Interviewer: The target is a lipocalin family protein from Tenacibaculum amylolyticum.

Target sequence: MMRNIKVVGIILLVQLCFSACSKNLEENEIQDQDPIIGTWHLFSEEGIELTLCEQKGTVTYGEDSIYTLNLYQLVDGECISDGEIDLGTWSNKGNGEYEIKTKVLDIESTSIQKIIFSDDFNSFTAEEENGYTYVVKRK

Starting minibinder: MNIDVKNLSKKPKDYKKVLEKILNKVKDPETAKEALELLKEMKKLVDSRYMKQVIELVEKKVKEYL

In silico complex, binder last:
Amino acid sequence: MMRNIKVVGIILLVQLCFSACSKNLEENEIQDQDPIIGTWHLFSEEGIELTLCEQKGTVTYGEDSIYTLNLYQLVDGECISDGEIDLGTWSNKGNGEYEIKTKVLDIESTSIQKIIFSDDFNSFTAEEENGYTYVVKRK
Amino acid sequence: MNIDVKNLSKKPKDYKKVLEKILNKVKDPETAKEALELLKEMKKLVDSRYMKQVIELVEKKVKEYL
Repeated sequence: MMRNIKVVGIILLVQLCFSACSKNLEENEIQDQDPIIGTWHLFSEEGIELTLCEQKGTVTYGEDSIYTLNLYQLVDGECISDGEIDLGTWSNKGNGEYEIKTKVLDIESTSIQKIIFSDDFNSFTAEEENGYTYVVKRK
Repeated sequence: MNIDVKNLSKKPKDYKKVLEKILNKVKDPETAKEALELLKEMKKLVDSRYMKQVIELVEKKVKEYL
């Protein structure tokens, strides 16, 4: 809900507060309203727009806290899926920080990313701890 | 270790299989040093930032054997 500058004061009203209306919409609030939930396609890295093939790549943040990554690469003129989905978990640590835990080749890895959503929540910019940035768009 | 890394650029899903083979052959400081040289060559061949990150994770793991 974007009524100009009122975004600042509203957050609570979406997720929390109307609980009190008791009558009609007390359970109206959706429990899994983290704006990161959904499937996002890759758009850019370090300010440079990715190729169309690379933009087919997705990251999915599930309501069950499952994190899934699916990538594409151009091989001999063909846009080919990696064929393997990397599975992990995600959690919201607050203050725009998200923790992503994955296991690749039996090696556990944890990434803390600072995420800033666009005003309409249809894209976000993420910054990894080493300063690497990327942008995704909601599919 | 007899692992051919020059064909990696053609089949992206094969990168992880080759990395797994390298990890499985690392048993001591000598094989760790051989693996690190292969991983260095693999990093030159891949264009994907994701795959470079995966290779770097493997490098970190291999260095534990030194």

Designer: All structures and changes in binding here are computed predictions, unconfirmed by measurement.

Interviewer: What does proline 12 to arginine do in the binder's first helix?

Designer: The candidate ranks better and becomes the parent sequence. Pro12 rested on the target's Gln73 and Val75. Arg12 hydrogen-bonds to Gln73 and the backbone of Tyr72, and forms a salt bridge with Asp82, so its reach and polarity probably help. Nearby, binder Lys10 and Lys11 gain contacts with target Gln73 and Ile80, respectively.

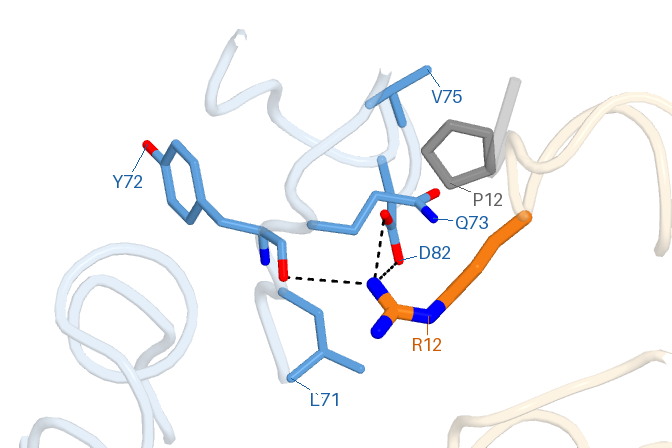
Proline 12 to arginine near Tyr72, Gln73 and Asp82, with the old side chain gray, the new one orange and target residues blue. In every panel, a dashed line is a polar contact in that particular model; the text counts only contacts that most of the models share.

Interviewer: And arginine 12 to leucine with lysine 16 to leucine, in the same helix?

Designer: It ranks far worse and is dropped. No reliable binding arrangement emerges. Leucines cannot reproduce the salt bridges from Arg12 to target Asp82 and from Lys16 to target Glu84 and Asp86, though neither mutation can be blamed alone.

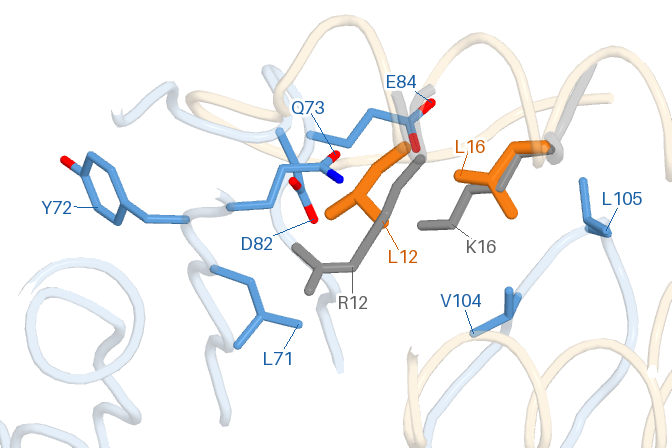
Leucines at 12 and 16, overlaid on the earlier pose near Asp82 and Glu84.

Interviewer: What about lysine 10 to proline, in the preceding loop, with lysine 16 to isoleucine?

Designer: The ranking holds level, so the parent sequence stays. Pro10 keeps the backbone hydrogen bond to target Gln73. Ile16 gives up the salt bridges and only grazes target Leu105, while binder Tyr50 loses target Asp86. Lys16's charge appears dispensable here.

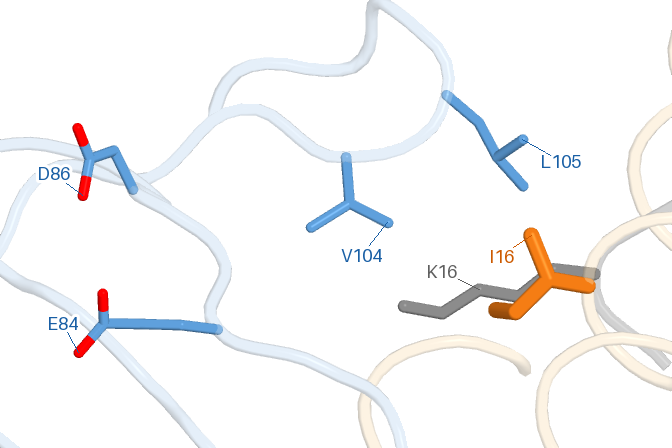
Lysine 16 to isoleucine near Glu84, Asp86 and Leu105.

Interviewer: In that loop, lysine 11 to asparagine?

Designer: It ranks about the same and is not kept. Lys11 lay against target Ile80, whereas the shorter Asn11 just brushes the target, suggesting that this packing contributes little.

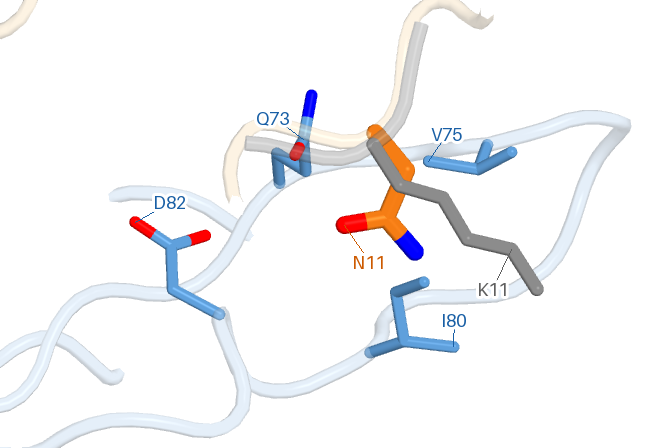
Lysine 11 to asparagine near Gln73, Val75 and Ile80.

Interviewer: Lysine 11 to tyrosine, with glutamine 53 to isoleucine in the third helix?

Designer: The modelled interface deteriorates, and both are discarded. Tyr11 covers target Val75 as well as Ile80, and binder Val58 picks up target Ile107. But nonpolar Ile53 loses the hydrogen bond to target Glu128, which may outweigh the added packing.

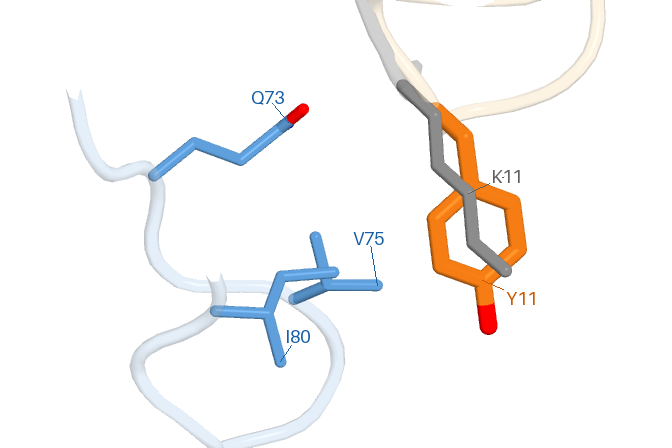
Lysine 11 to tyrosine near Val75 and Ile80.

Interviewer: Further along the third helix, valine 58 to isoleucine?

Designer: This ranks worse, so valine stays. Val58 only skimmed target Leu105 and Ile107. Ile58 presses on Leu105 and binder Leu57 gains Ile107, but binder Leu19 loses Leu105. The extra carbon may displace a more useful contact.

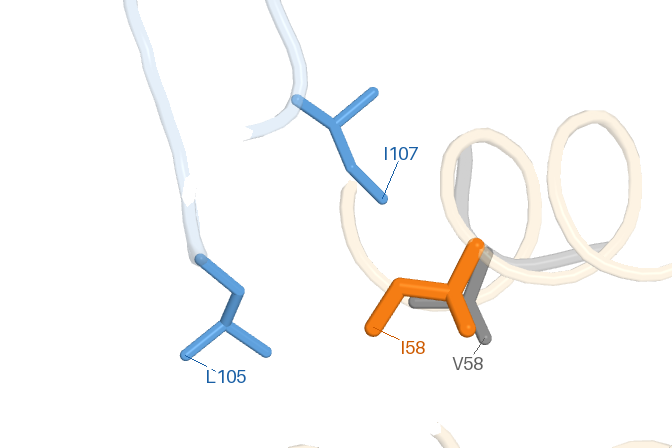
Valine 58 to isoleucine near Leu105 and Ile107.

Interviewer: How does lysine 11 to leucine fare?

Designer: The ranking is essentially unchanged, as is the parent sequence. Leu11 trades target Ile80 for Val75, one hydrophobic contact for another.

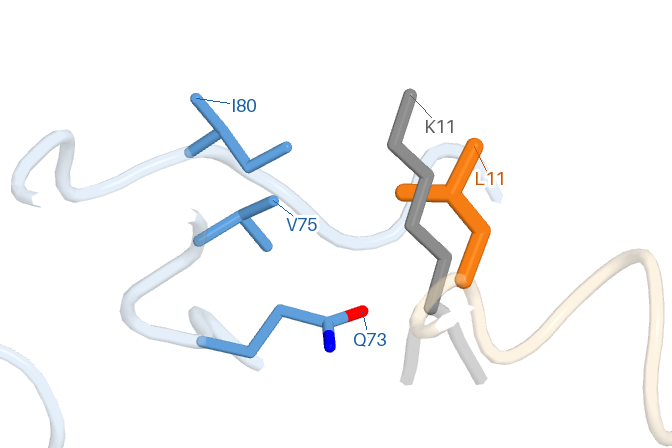
Lysine 11 to leucine near Val75 and Ile80.

Interviewer: Glutamate 20 to arginine in the first helix, with arginine 49 to histidine in the third?

Designer: The modelled interface improves, and both carry forward. Glu20 hardly reached target Leu105, while Arg20 lies against it and forms a salt bridge with Asp106. His49 replaces a salt bridge to target Glu128 with a hydrogen bond and packing, still touching Tyr132. Placing a positive charge beside Asp106 plausibly helps, but the credit cannot be divided.

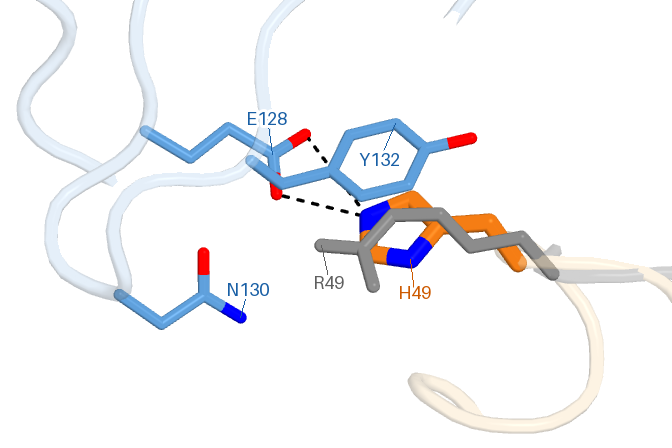
Arginine 49 to histidine near Glu128 and Tyr132.

Interviewer: Lysine 16 to asparagine, with histidine 49 to phenylalanine?

Designer: The pair ranks worse and is set aside. Asn16 exchanges the salt bridge to target Asp86 for a hydrogen bond to Glu84 and contact with Leu105. Phe49 keeps target Tyr132 but leaves Glu128 for Glu45 and Glu46, potentially awkward neighbours for a nonpolar ring.

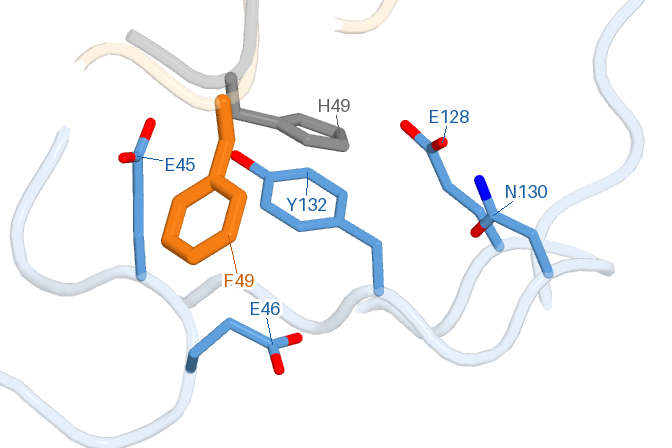
Histidine 49 to phenylalanine near Glu45, Glu46, Glu128 and Tyr132.

Interviewer: Lysine 11 to aspartate, with lysine 63 to glutamate in the third helix?

Designer: This candidate ranks better and becomes the parent sequence. Instead of resting on target Val75 and Ile80, residue 11 now hydrogen-bonds to Gln73, while binder Lys10 loses its bond there. Residue 63 has no stable contact before or after. The new bond or the overall charge shift could be responsible.

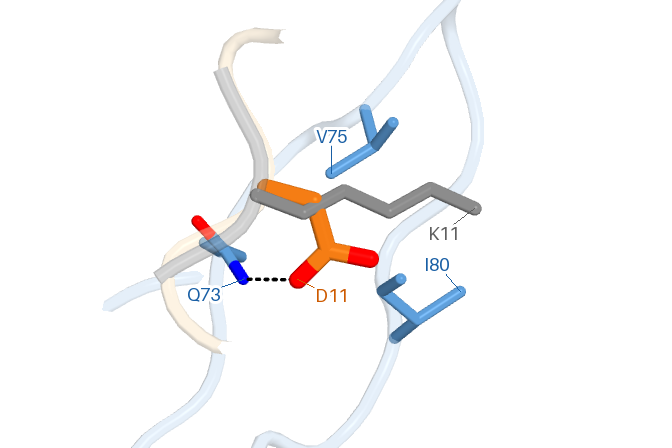
Lysine 11 to aspartate near Gln73, Val75 and Ile80.

Interviewer: What about histidine 49 to phenylalanine alone?

Designer: It ranks worse, so histidine remains. Phe49 retains target Tyr132 but loses both the hydrogen bond and the packing with Glu128. A bulky, wholly nonpolar ring seems poorly suited to this acidic area.

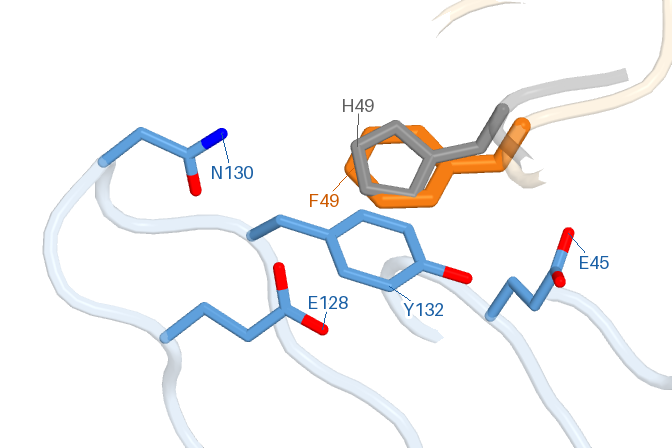
Histidine 49 to phenylalanine near Glu45, Glu128 and Tyr132.

Interviewer: In the first helix, tyrosine 15 to glutamine?

Designer: The modelled interface improves, and the mutation is kept. Neither side chain touches the target consistently, but binder Arg12 now leans on target Leu71. The effect is presumably indirect, perhaps letting the helix settle differently.

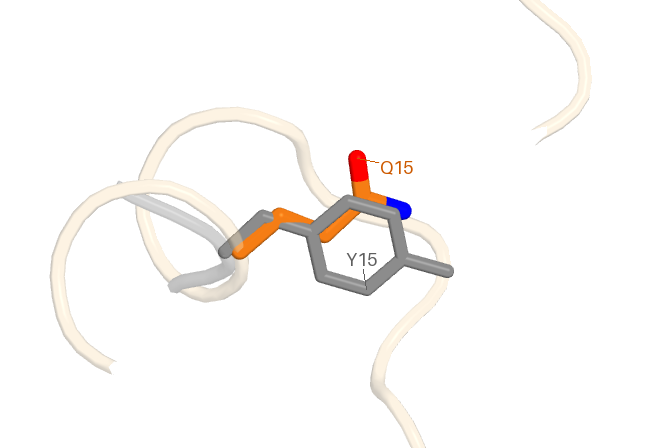
Tyrosine 15 to glutamine, with no target residue close enough to draw.

Interviewer: Arginine 12 back to proline, with arginine 20 back to glutamate?

Designer: That ranks worse, and both arginines stay. Pro12 touches target Gln73 and Asp82 but loses the polar bonds and Leu71. Glu20 loses the salt bridge to target Asp106 and the hydrogen bond to Leu105's backbone. Binder Asp11 also lets go, although Lys13 gains target Gly83. The lost polar contacts probably account for the decline.

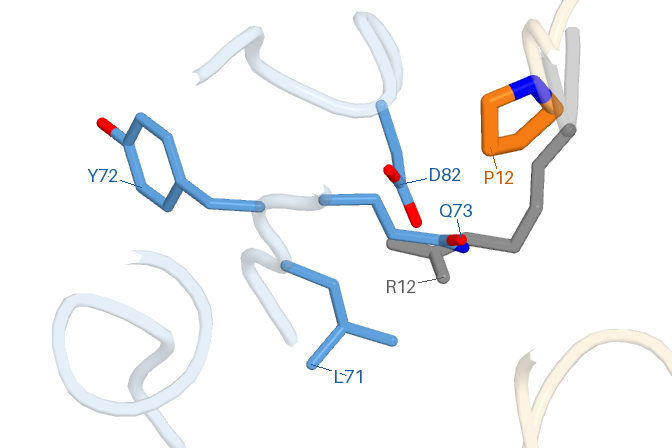
Arginine 12 to proline near Leu71, Tyr72, Gln73 and Asp82.

Interviewer: Leucine 19 to glutamate with arginine 20 to methionine, both in the first helix?

Designer: It ranks far worse and is dropped, with no dependable placement on the target. Both original residues lay against target Leu105. The pair puts a negative charge by that hydrophobic side chain and removes Asp106's positive partner, and either could hurt.

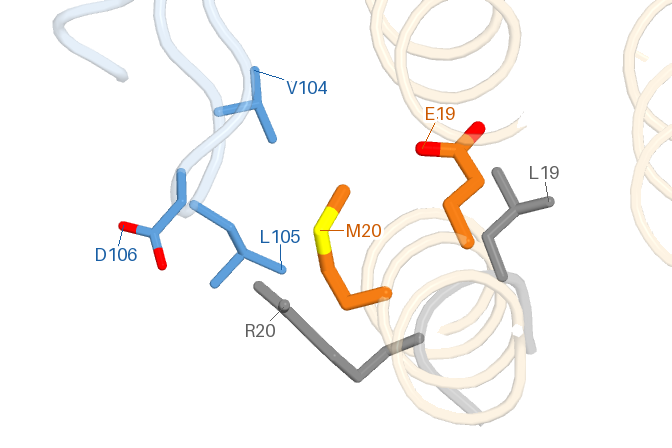
Leucine 19 to glutamate and arginine 20 to methionine near Val104, Leu105 and Asp106.

Interviewer: Arginine 12 to histidine?

Designer: It ranks on a par with the parent sequence, which stays. His12 still packs against target Leu71, Gln73 and Asp82, and hydrogen-bonds to the latter two, though binder Asp11 loses its contacts. Hydrogen bonding with packing can apparently stand in for the salt bridge.

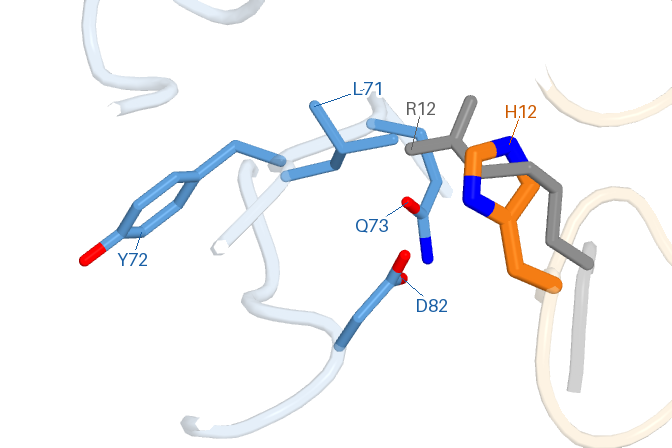
Arginine 12 to histidine near Leu71, Gln73 and Asp82.

Interviewer: Next door, lysine 13 to aspartate?

Designer: The modelled interface deteriorates, so lysine is retained. Lys13 rested on target Asp82, which Asp13 scarcely reaches, and binder Asp11 loses target Gln73 and Val75. Repulsion from Asp82 is a plausible cause.

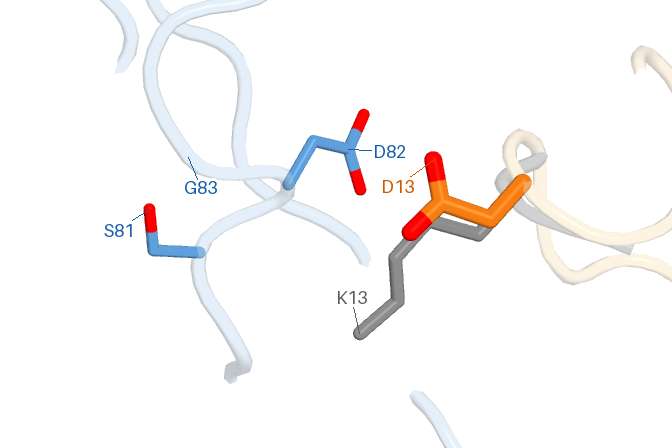
Lysine 13 to aspartate near Ser81, Asp82 and Gly83.

Interviewer: Histidine 49 to valine with lysine 61 to tryptophan, both in the third helix?

Designer: The ranking is about the same, and neither is adopted. Val49 keeps target Tyr132 without bonding to Glu128. Trp61 rests on target Ile107 as lysine did, and binder Leu23 gains target Leu105. Either the hydrogen bond at 49 is optional or the new packing compensates.

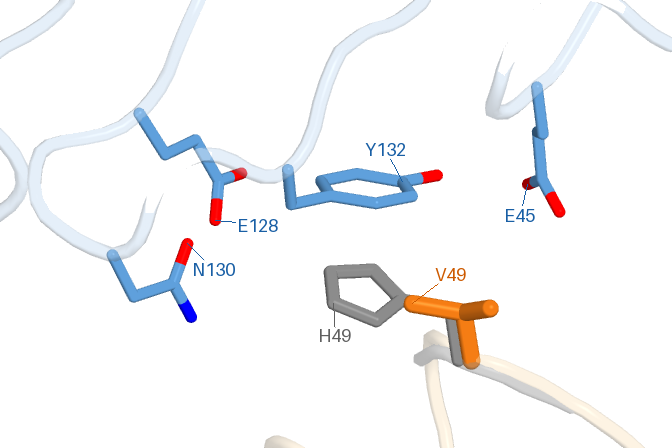
Histidine 49 to valine near Glu128 and Tyr132.

Interviewer: Which design comes out best?

Designer: The one carrying Asp11, Arg12, Gln15, Arg20, His49 and Glu63. It ranks far better than the start, with a confidently predicted interface.

Its sequence is: MNIDVKNLSKDRKDQKKVLRKILNKVKDPETAKEALELLKEMKKLVDSHYMKQVIELVEKKVEEYL

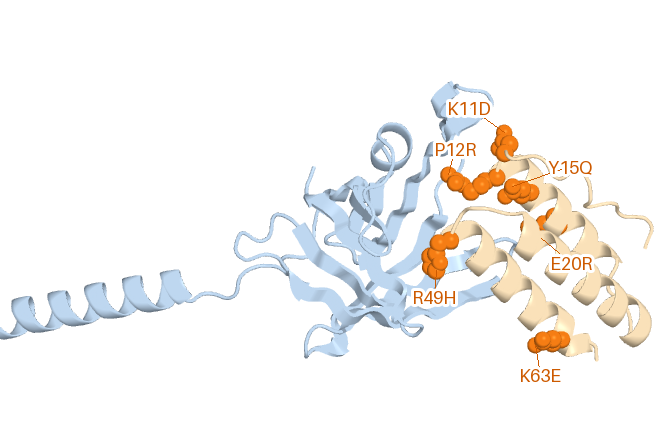
The final complex, with the target pale blue, the binder pale orange and side chains that differ from the start as orange spheres.

Interviewer: What does this target want from a binder?

Designer: The predictions favor polar and positive side chains facing its acidic residues, beside hydrophobic packing. Binder position 12 suits arginine or histidine, reaching target Gln73 and Asp82, with aspartate at 11, lysine at 13 and glutamine at 15. Binder Leu19 and Arg20 cover target Leu105 and Asp106, while Lys16 appears more replaceable.

In the third helix, binder His49 and Gln53 hydrogen-bond to target Glu128. Binder Tyr50, Val54, Leu57 and Lys61 pack against target Leu69 and Leu71, Val104, Ser109 and Ile107, respectively, though the first three are never varied.

The predictions argue against aspartate at 13, phenylalanine at 49 and isoleucine at 58. They most strongly disfavor leucines at both 12 and 16, or glutamate at 19 together with methionine at 20.